The starting design is a 66-residue minibinder against a nucleoside triphosphatase from Bacillales. The effects on binding described here are estimated from computed structures and have not been tested by experiment.

Target sequence: MYAFNDDFGLPVKLTFSPEEYRNHQAGHVLIFAFYQGKLLFTRHRKRGVELPGGKVEPGESSLAAAVREVYEETGAILEGIERIGQYTIDDSMRKDIYIAKVAHYTNQPSGSDVLATIVFPDIPRDVKGNQEFSRILQDDVYPLALERALRHPFAES

Starting design: MEDIKNMTDAEKLQAVLKKFLQSIDSDTGEISEEGKKEVRELAKELGFSVEIIDDNGLVITPPDDR

Backbone model:
């Protein structure tokens, strides 16, 4: 269990233990999607560079939401997906963290607020202080979850 | 899946993933042994094997794709 504040000063609690996250339904998802070892980012019109994610819809599991959000934002077709963690913000918003293995993607986002899919030759390990990246990546969730995701078989090229 | 020979690899992957997601209870995240069997059978018909990671995920692998 990790505890820290987000970029807005709100308390975050993060776990990678299945015993902790299996018993709590998340209303949002965040996805580390890998294509041939490269992490897919999205360029959000208002928030900047971030990872695929969004709200779980009524009647939808968080796993289904993760698949839907990645497809909607990047056009990615998955050959693997797995929940690896979960975090809360201000003890109210709860987000599941997924890793996905991408078979191929089209770089054709369907939403008006997602402008592009971006890959970096070297995956940024920590983006705190880099204003091109969304504020939602400006805390320790991203570097901590990335370290775990990079050890997962889906991150292999 | 009446017309498997006309499906692209992308369409086949989406069909397996869709079947898996439809087999999960959206409230508990659980999938029954019967549901797992149905997912495996569909995958096999489409030329894939699957690893079901209980209530957390799925891996879809083509059989000997080299």
């Amino acid at each position: 269990m990790y505890a820290f504040n987000d970029d807005f000063g709100l308390p975050v609690k993060l776990t990678f233990s299945p015993e902790e996250y299996r018993n709590h339904q998340a209303g949002h998802v965040l996805i580390f999607a890998f294509y041939q070892g490269k992490l897919l980012f999205t360029r959000h019109r208002k928030r900047g560079v971030e990872l695929p994610g969004g709200k779980v819809e009524p009647g939808e599991s968080s796993l289904a939401a993760a698949v839907r959000e990645v497809y909607e934002e990047t056009g990615a077709i998955l050959e693997g997906i797995e929940r690896i963690g979960q975090y809360t913000i201000d003890d109210s918003m709860r987000k599941d963290i997924y890793i996905a293995k991408v078979a191929h993607y089209t770089n054709q986002p369907s939403g008006s607020d997602v402008l592009a899919t971006i890959v970096f030759p070297d995956i940024p390990r920590d983006v705190k202080g880099n204003q091109e990246f969304s504020r939602i990546l400006q805390d320790d969730v991203y570097p901590l979850a990335l370290e775990r995701a990079l050890r997962h078989p889906f991150a292999e090229s | 899946m009446e017309d498997i020979k006309n499906m692209t690899d992308a369409e086949k992957l989406q069909a397996v993933l869709k079947k898996f997601l439809q087999s999960i209870d959206s409230d508990t995240g659980e999938i029954s042994e019967e549901g797992k069997k149905e997912v495996r059978e569909l995958a096999k018909e489409l030329g894939f094997s699957v690893e079901i990671i209980d209530d957390n995920g799925l891996v879809i692998t083509p059989p000997d794709d080299r």

The binder's second helix lays A10, L13, Q14, L17, F20 and L21 across a largely hydrophobic target surface that includes I77, V67, A64 and L63. The following loop reaches the target's Q25, G59 and E60. Binder residues N56, L58 and I60, in the second strand, pair through backbone hydrogen bonds with the target's R83, I81 and E79, while binder D55 forms a salt bridge with target R22. Every substitution below is in the binder, and each variant is built from and compared with the working design, the best one so far.

Would F to Y at position 20 strengthen the binder's grip? Yes, predicted binding improves, and the substitution is kept. Both rings pack from the helix against the target's L63, and elsewhere the binder's N56 gains a hydrogen bond to the backbone of target R83. Tyrosine preserves the aromatic contact, but its hydroxyl has no evident partner, so the local contacts do not explain the gain.

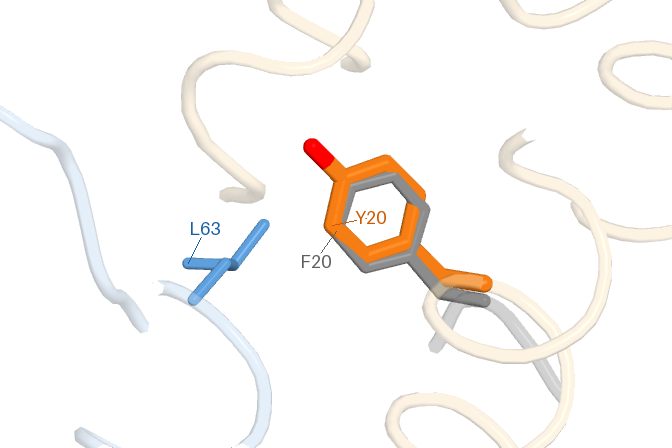
F to Y at position 20 beside target L63, with the old side chain gray, the new one orange and target residues blue. Only one of the repeated predictions is pictured each time, with dashes for its possible hydrogen bonds; the text counts only contacts that most of the models share.

After Y to R at position 20 and I to V at position 24, how does the binder compare? It is predicted to bind far worse, with no reliable placement on the target. Y20 had packed against target L63, which the loop residue I24 grazed. A flexible, charged arginine probably covers that leucine poorly, though valine's shorter reach may also contribute.

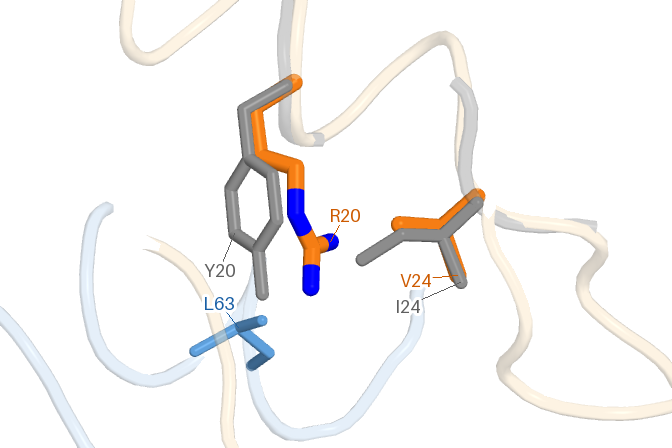
Y to R at position 20 and I to V at position 24, overlaid on the earlier pose near target L63.

Does G to L at position 29 damage binding? It doesn't; predicted binding is stable, and the working design keeps glycine. This loop position had no consistent contact, whereas leucine packs against the target's Q25 and S61. Touching these polar residues may offer a hydrophobic side chain little reward.

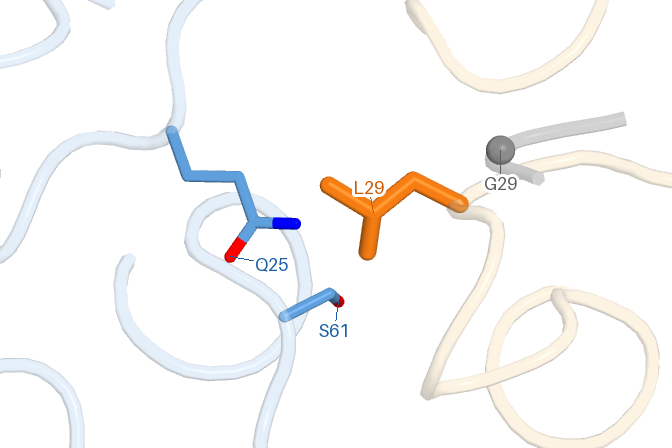
G to L at position 29, with target Q25 and S61.

Do I to V at position 53 and I to T at position 60 weaken binding? Yes, severely in the model, which finds no dependable pose. In the first strand, I53 had packed on target E82; in the second, I60 had packed on target E79 and hydrogen-bonded to its backbone. Smaller side chains, one of them polar, may support the paired strands less well, but their effects cannot be separated.

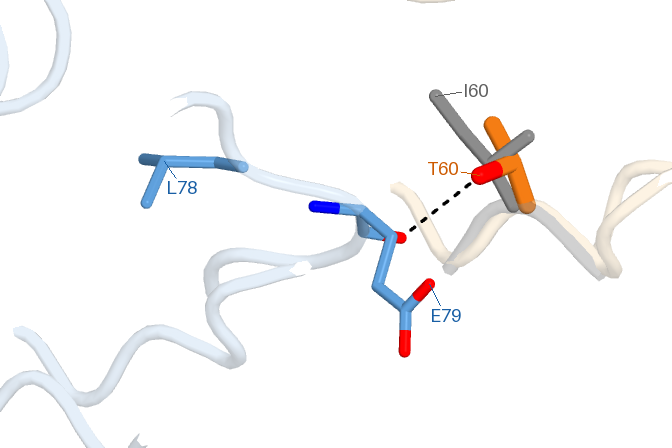
I to T at position 60, with target L78 and E79.

Would S to A at position 26 and D to K at position 27 tighten the grip? Yes, binding is predicted to strengthen, and both enter the working design. Neither old loop residue held a steady contact in the previous working design. Now A26 brushes the target's Q25 and G59, and K27 makes a backbone hydrogen bond to Q25. Replacing a negative charge near target E60 might help too, although neither substitution is tested alone.

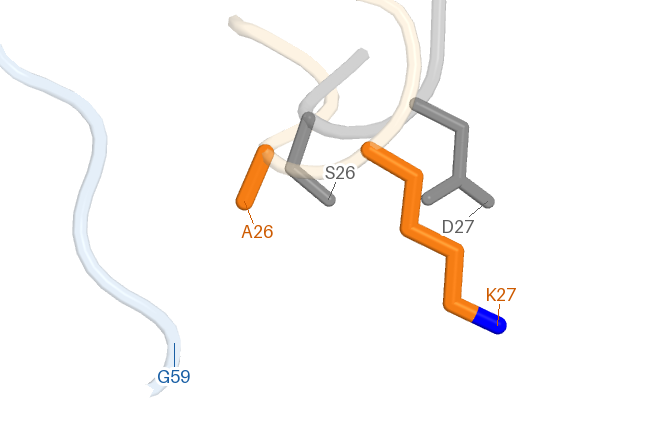
S to A at position 26 and D to K at position 27, with target G59.

Following L to A at position 21, how does the binder fare? It is predicted to bind better, so alanine is carried forward. Leucine had touched the target's L63, A64 and V67, while alanine touches only A64. Its neighbors gain, however: binder L17 reaches target L78, and binder I24 packs on target S61 and L63. The smaller side chain probably lets the helix settle more snugly.

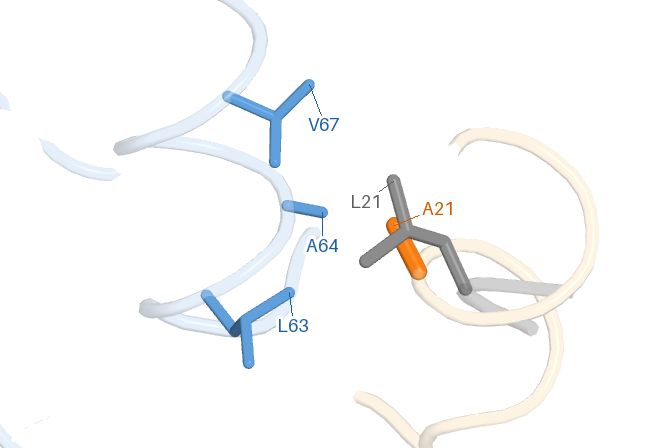
L to A at position 21, with target L63, A64 and V67.

Do L to I at position 13 and I to L at position 24 harm binding? They do; predicted binding suffers greatly. Position 13 still packs on target I77 and E79, and position 24 on target S61 and L63, but a salt bridge between binder D55 and target R83 disappears. The local contacts leave so large a drop unexplained, though side-chain branching may matter at either site.

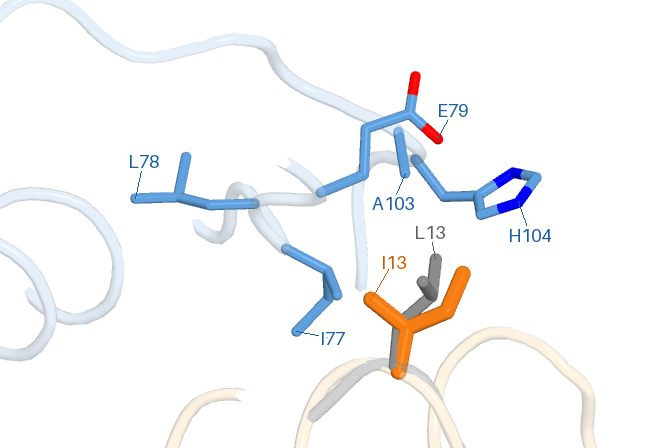
L to I at position 13, with target I77, L78, E79, A103 and H104.

Does N to P at position 56 weaken binding? No, modeled binding looks unaffected, and asparagine stays. Proline gives up asparagine's additional hydrogen bonds to target R83, but keeps the backbone pairing and packing there and reaches target L63. Next door, binder D55 trades its R83 salt bridge for a backbone hydrogen bond, touches target P18 and approaches the like-charged target E82. Gains and losses appear to cancel.

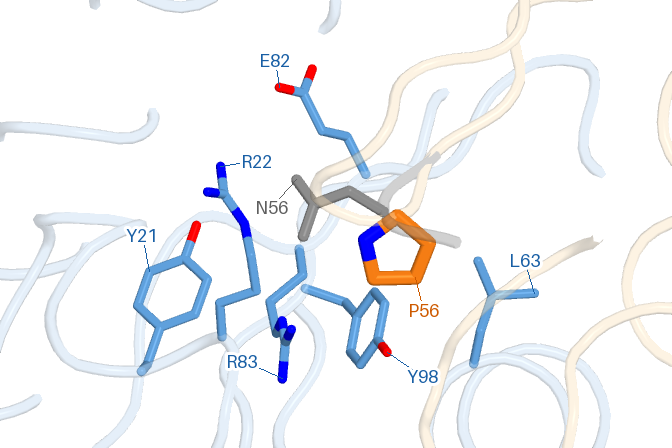
N to P at position 56, with target residues including R22, L63, E82 and R83.

Would N to D at position 56 and L to V at position 58 improve the grip? No, predicted binding stays roughly where it was, and neither is adopted. D56 forms salt bridges with target R22 and R83, but binder D55 loses its own to R22. V58 retains the backbone bond to target I81. Binder L13 gains packing on target L78, while binder I60 loses it on target E79. Contacts seem to be redistributed without net benefit.

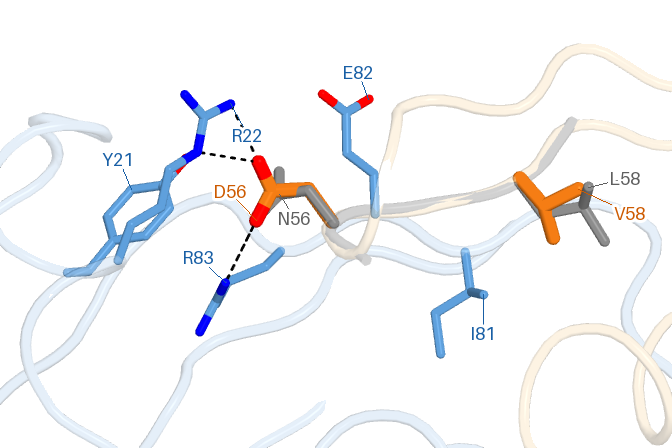
N to D at position 56 and L to V at position 58, with target R22, I81 and R83.

With L to Y at position 13, how does the binder compare with the working design? It is predicted to bind worse. Tyrosine hydrogen-bonds to target E79 and packs on E79 and A103, but gives up leucine's contact with I77. The new polar bond apparently fails to repay the lost hydrophobic fit.

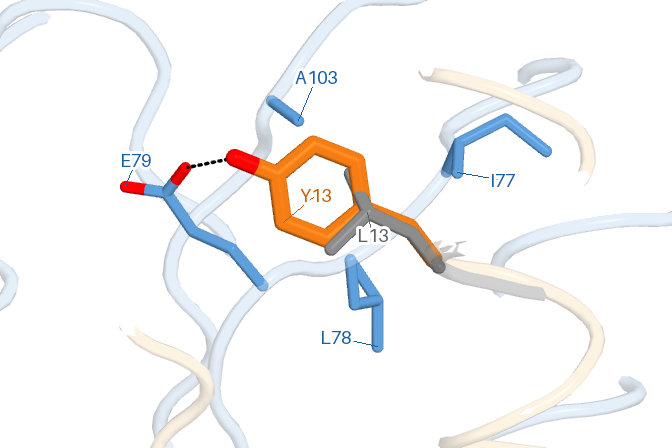
L to Y at position 13, with target I77, L78, E79 and A103.

Do A to L at position 21 and I to V at position 24 damage binding? They do, with a large predicted loss. Leucine regains the target's L63 and V67, but valine leaves L63 and only skims S61. The binder's L17, A26 and D55 also lose contacts with target L78, G59 and R83, respectively. Extra bulk may prop the helix away just as the loop loses reach.

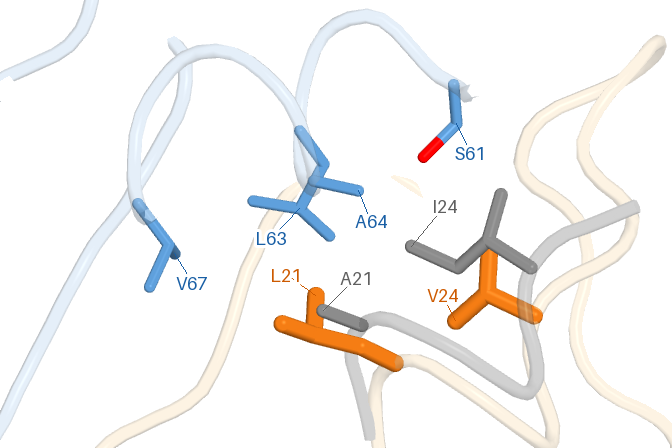
A to L at position 21 and I to V at position 24, with target S61, L63, A64 and V67.

Does L to H at position 58 weaken binding? Yes, the predicted loss is large, and the binder's placement becomes uncertain. Leucine's contact was a backbone hydrogen bond to target I81, which histidine could in principle also make. Since valine is tolerated in an earlier variant, an aliphatic side chain may be needed to hold this strand in shape.

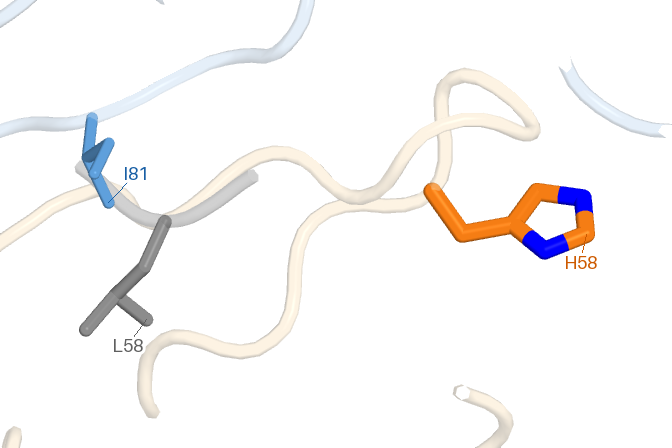
L to H at position 58, overlaid on the earlier pose beside target I81.

Would A to Q at position 10 and I to V at position 24 strengthen the grip? No, the modeled grip weakens. Glutamine packs on the same target residues as alanine, I77 and H104, while valine keeps target S61 but loses L63. That missing hydrophobic contact is a plausible cause, although glutamine may share responsibility.

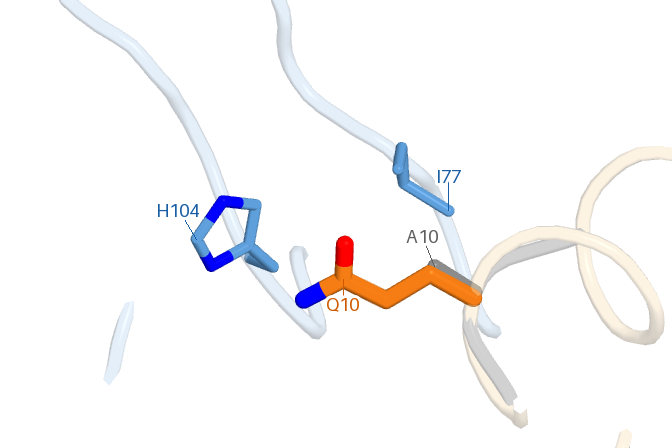
A to Q at position 10, with target I77 and H104.

Following L to Y at position 17 and A to D at position 21, how does binding compare? It is predicted to be much worse, and no convincing pose emerges. L17 had packed on target V67 and L78, and A21 on target A64. A bulky ring could crowd this nonpolar patch, and burying aspartate's charge against it would be costly; either might be enough.

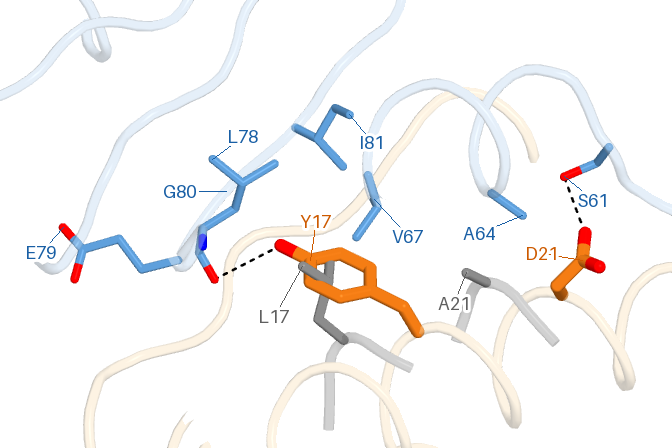
L to Y at position 17 and A to D at position 21, with target residues including A64, V67 and L78.

Does N to D at position 56, on its own, damage binding? It doesn't; computed binding holds steady, and the working design is unchanged. Aspartate keeps the backbone pairing and packing with target R83, and replaces asparagine's other hydrogen bonds with salt bridges to target R22 and R83. Binder D55 again loses R22, suggesting that the adjacent acids compete for one partner.

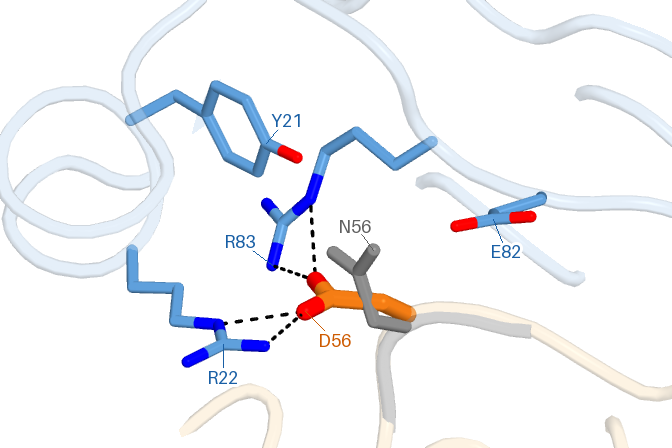
N to D at position 56, with target Y21, R22, E82 and R83.

Do Q to R at position 14 and A to L at position 21 weaken binding? Yes, the model predicts a steep decline. Arginine keeps glutamine's contact with target I77 and adds Y71, while leucine again spans target L63, A64 and V67. Yet binder L17 loses target L78, and binder I24 loses target S61 and L63. This reverses the gains seen with alanine and points toward leucine, without clearing arginine.

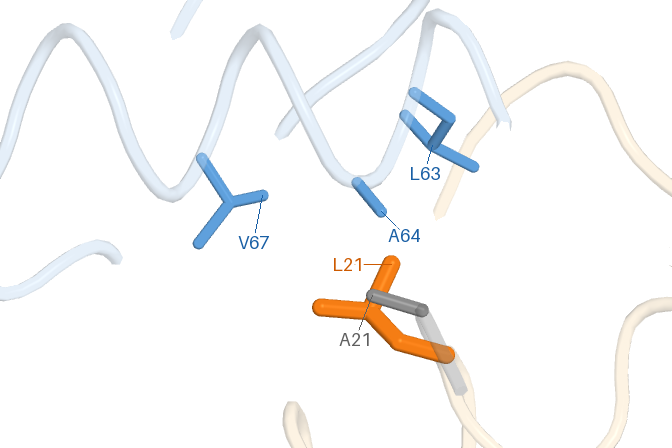
A to L at position 21, with target L63, A64 and V67.

Would Y to W at position 20 strengthen the binder's hold? No, it is predicted to weaken it greatly, leaving no trustworthy pose. Tyrosine had packed on target L63. Phenylalanine also fits there, so tryptophan's fused rings are probably too large or the wrong shape for the space.

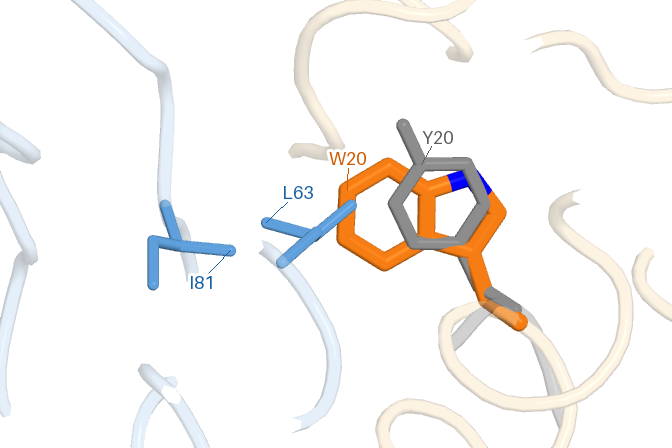
Y to W at position 20, overlaid on the earlier pose with target L63 and I81.

The best design overall carries F to Y at position 20, L to A at position 21, S to A at position 26 and D to K at position 27. It is predicted to bind far better than the start, with a confidently modeled interface.

Final design: MEDIKNMTDAEKLQAVLKKYAQSIDAKTGEISEEGKKEVRELAKELGFSVEIIDDNGLVITPPDDR

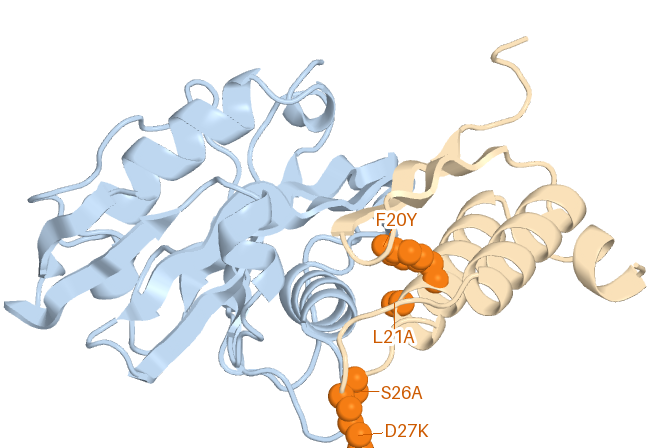
The whole final complex, with the target pale blue, the binder pale orange and side chains that differ from the start as orange spheres.

For this target, the predictions favor a closely fitted helix beside a paired strand. On the binder's helix, that means leucines at 13 and 17 against target I77, V67 and L78, tyrosine at 20 against target L63, and a small alanine at 21 against target A64. In the loop they favor isoleucine at 24, reaching target S61 and L63, together with the A26 and K27 pair, though these are only ever changed alongside other residues.

The binder's strand should keep its backbone bonds to target E79, I81 and R83, with an aliphatic residue at 58 and probably isoleucines at 53 and 60. Position 56 accepts asparagine, aspartate or proline, and a second acid beside D55 brings no predicted gain. The models argue against tyrosine at 13, tryptophan at 20, leucine at 21 and histidine at 58, and more tentatively against charge on the hydrophobic patch. Extra contacts at one position appear to count for little if they cost its neighbors their fit.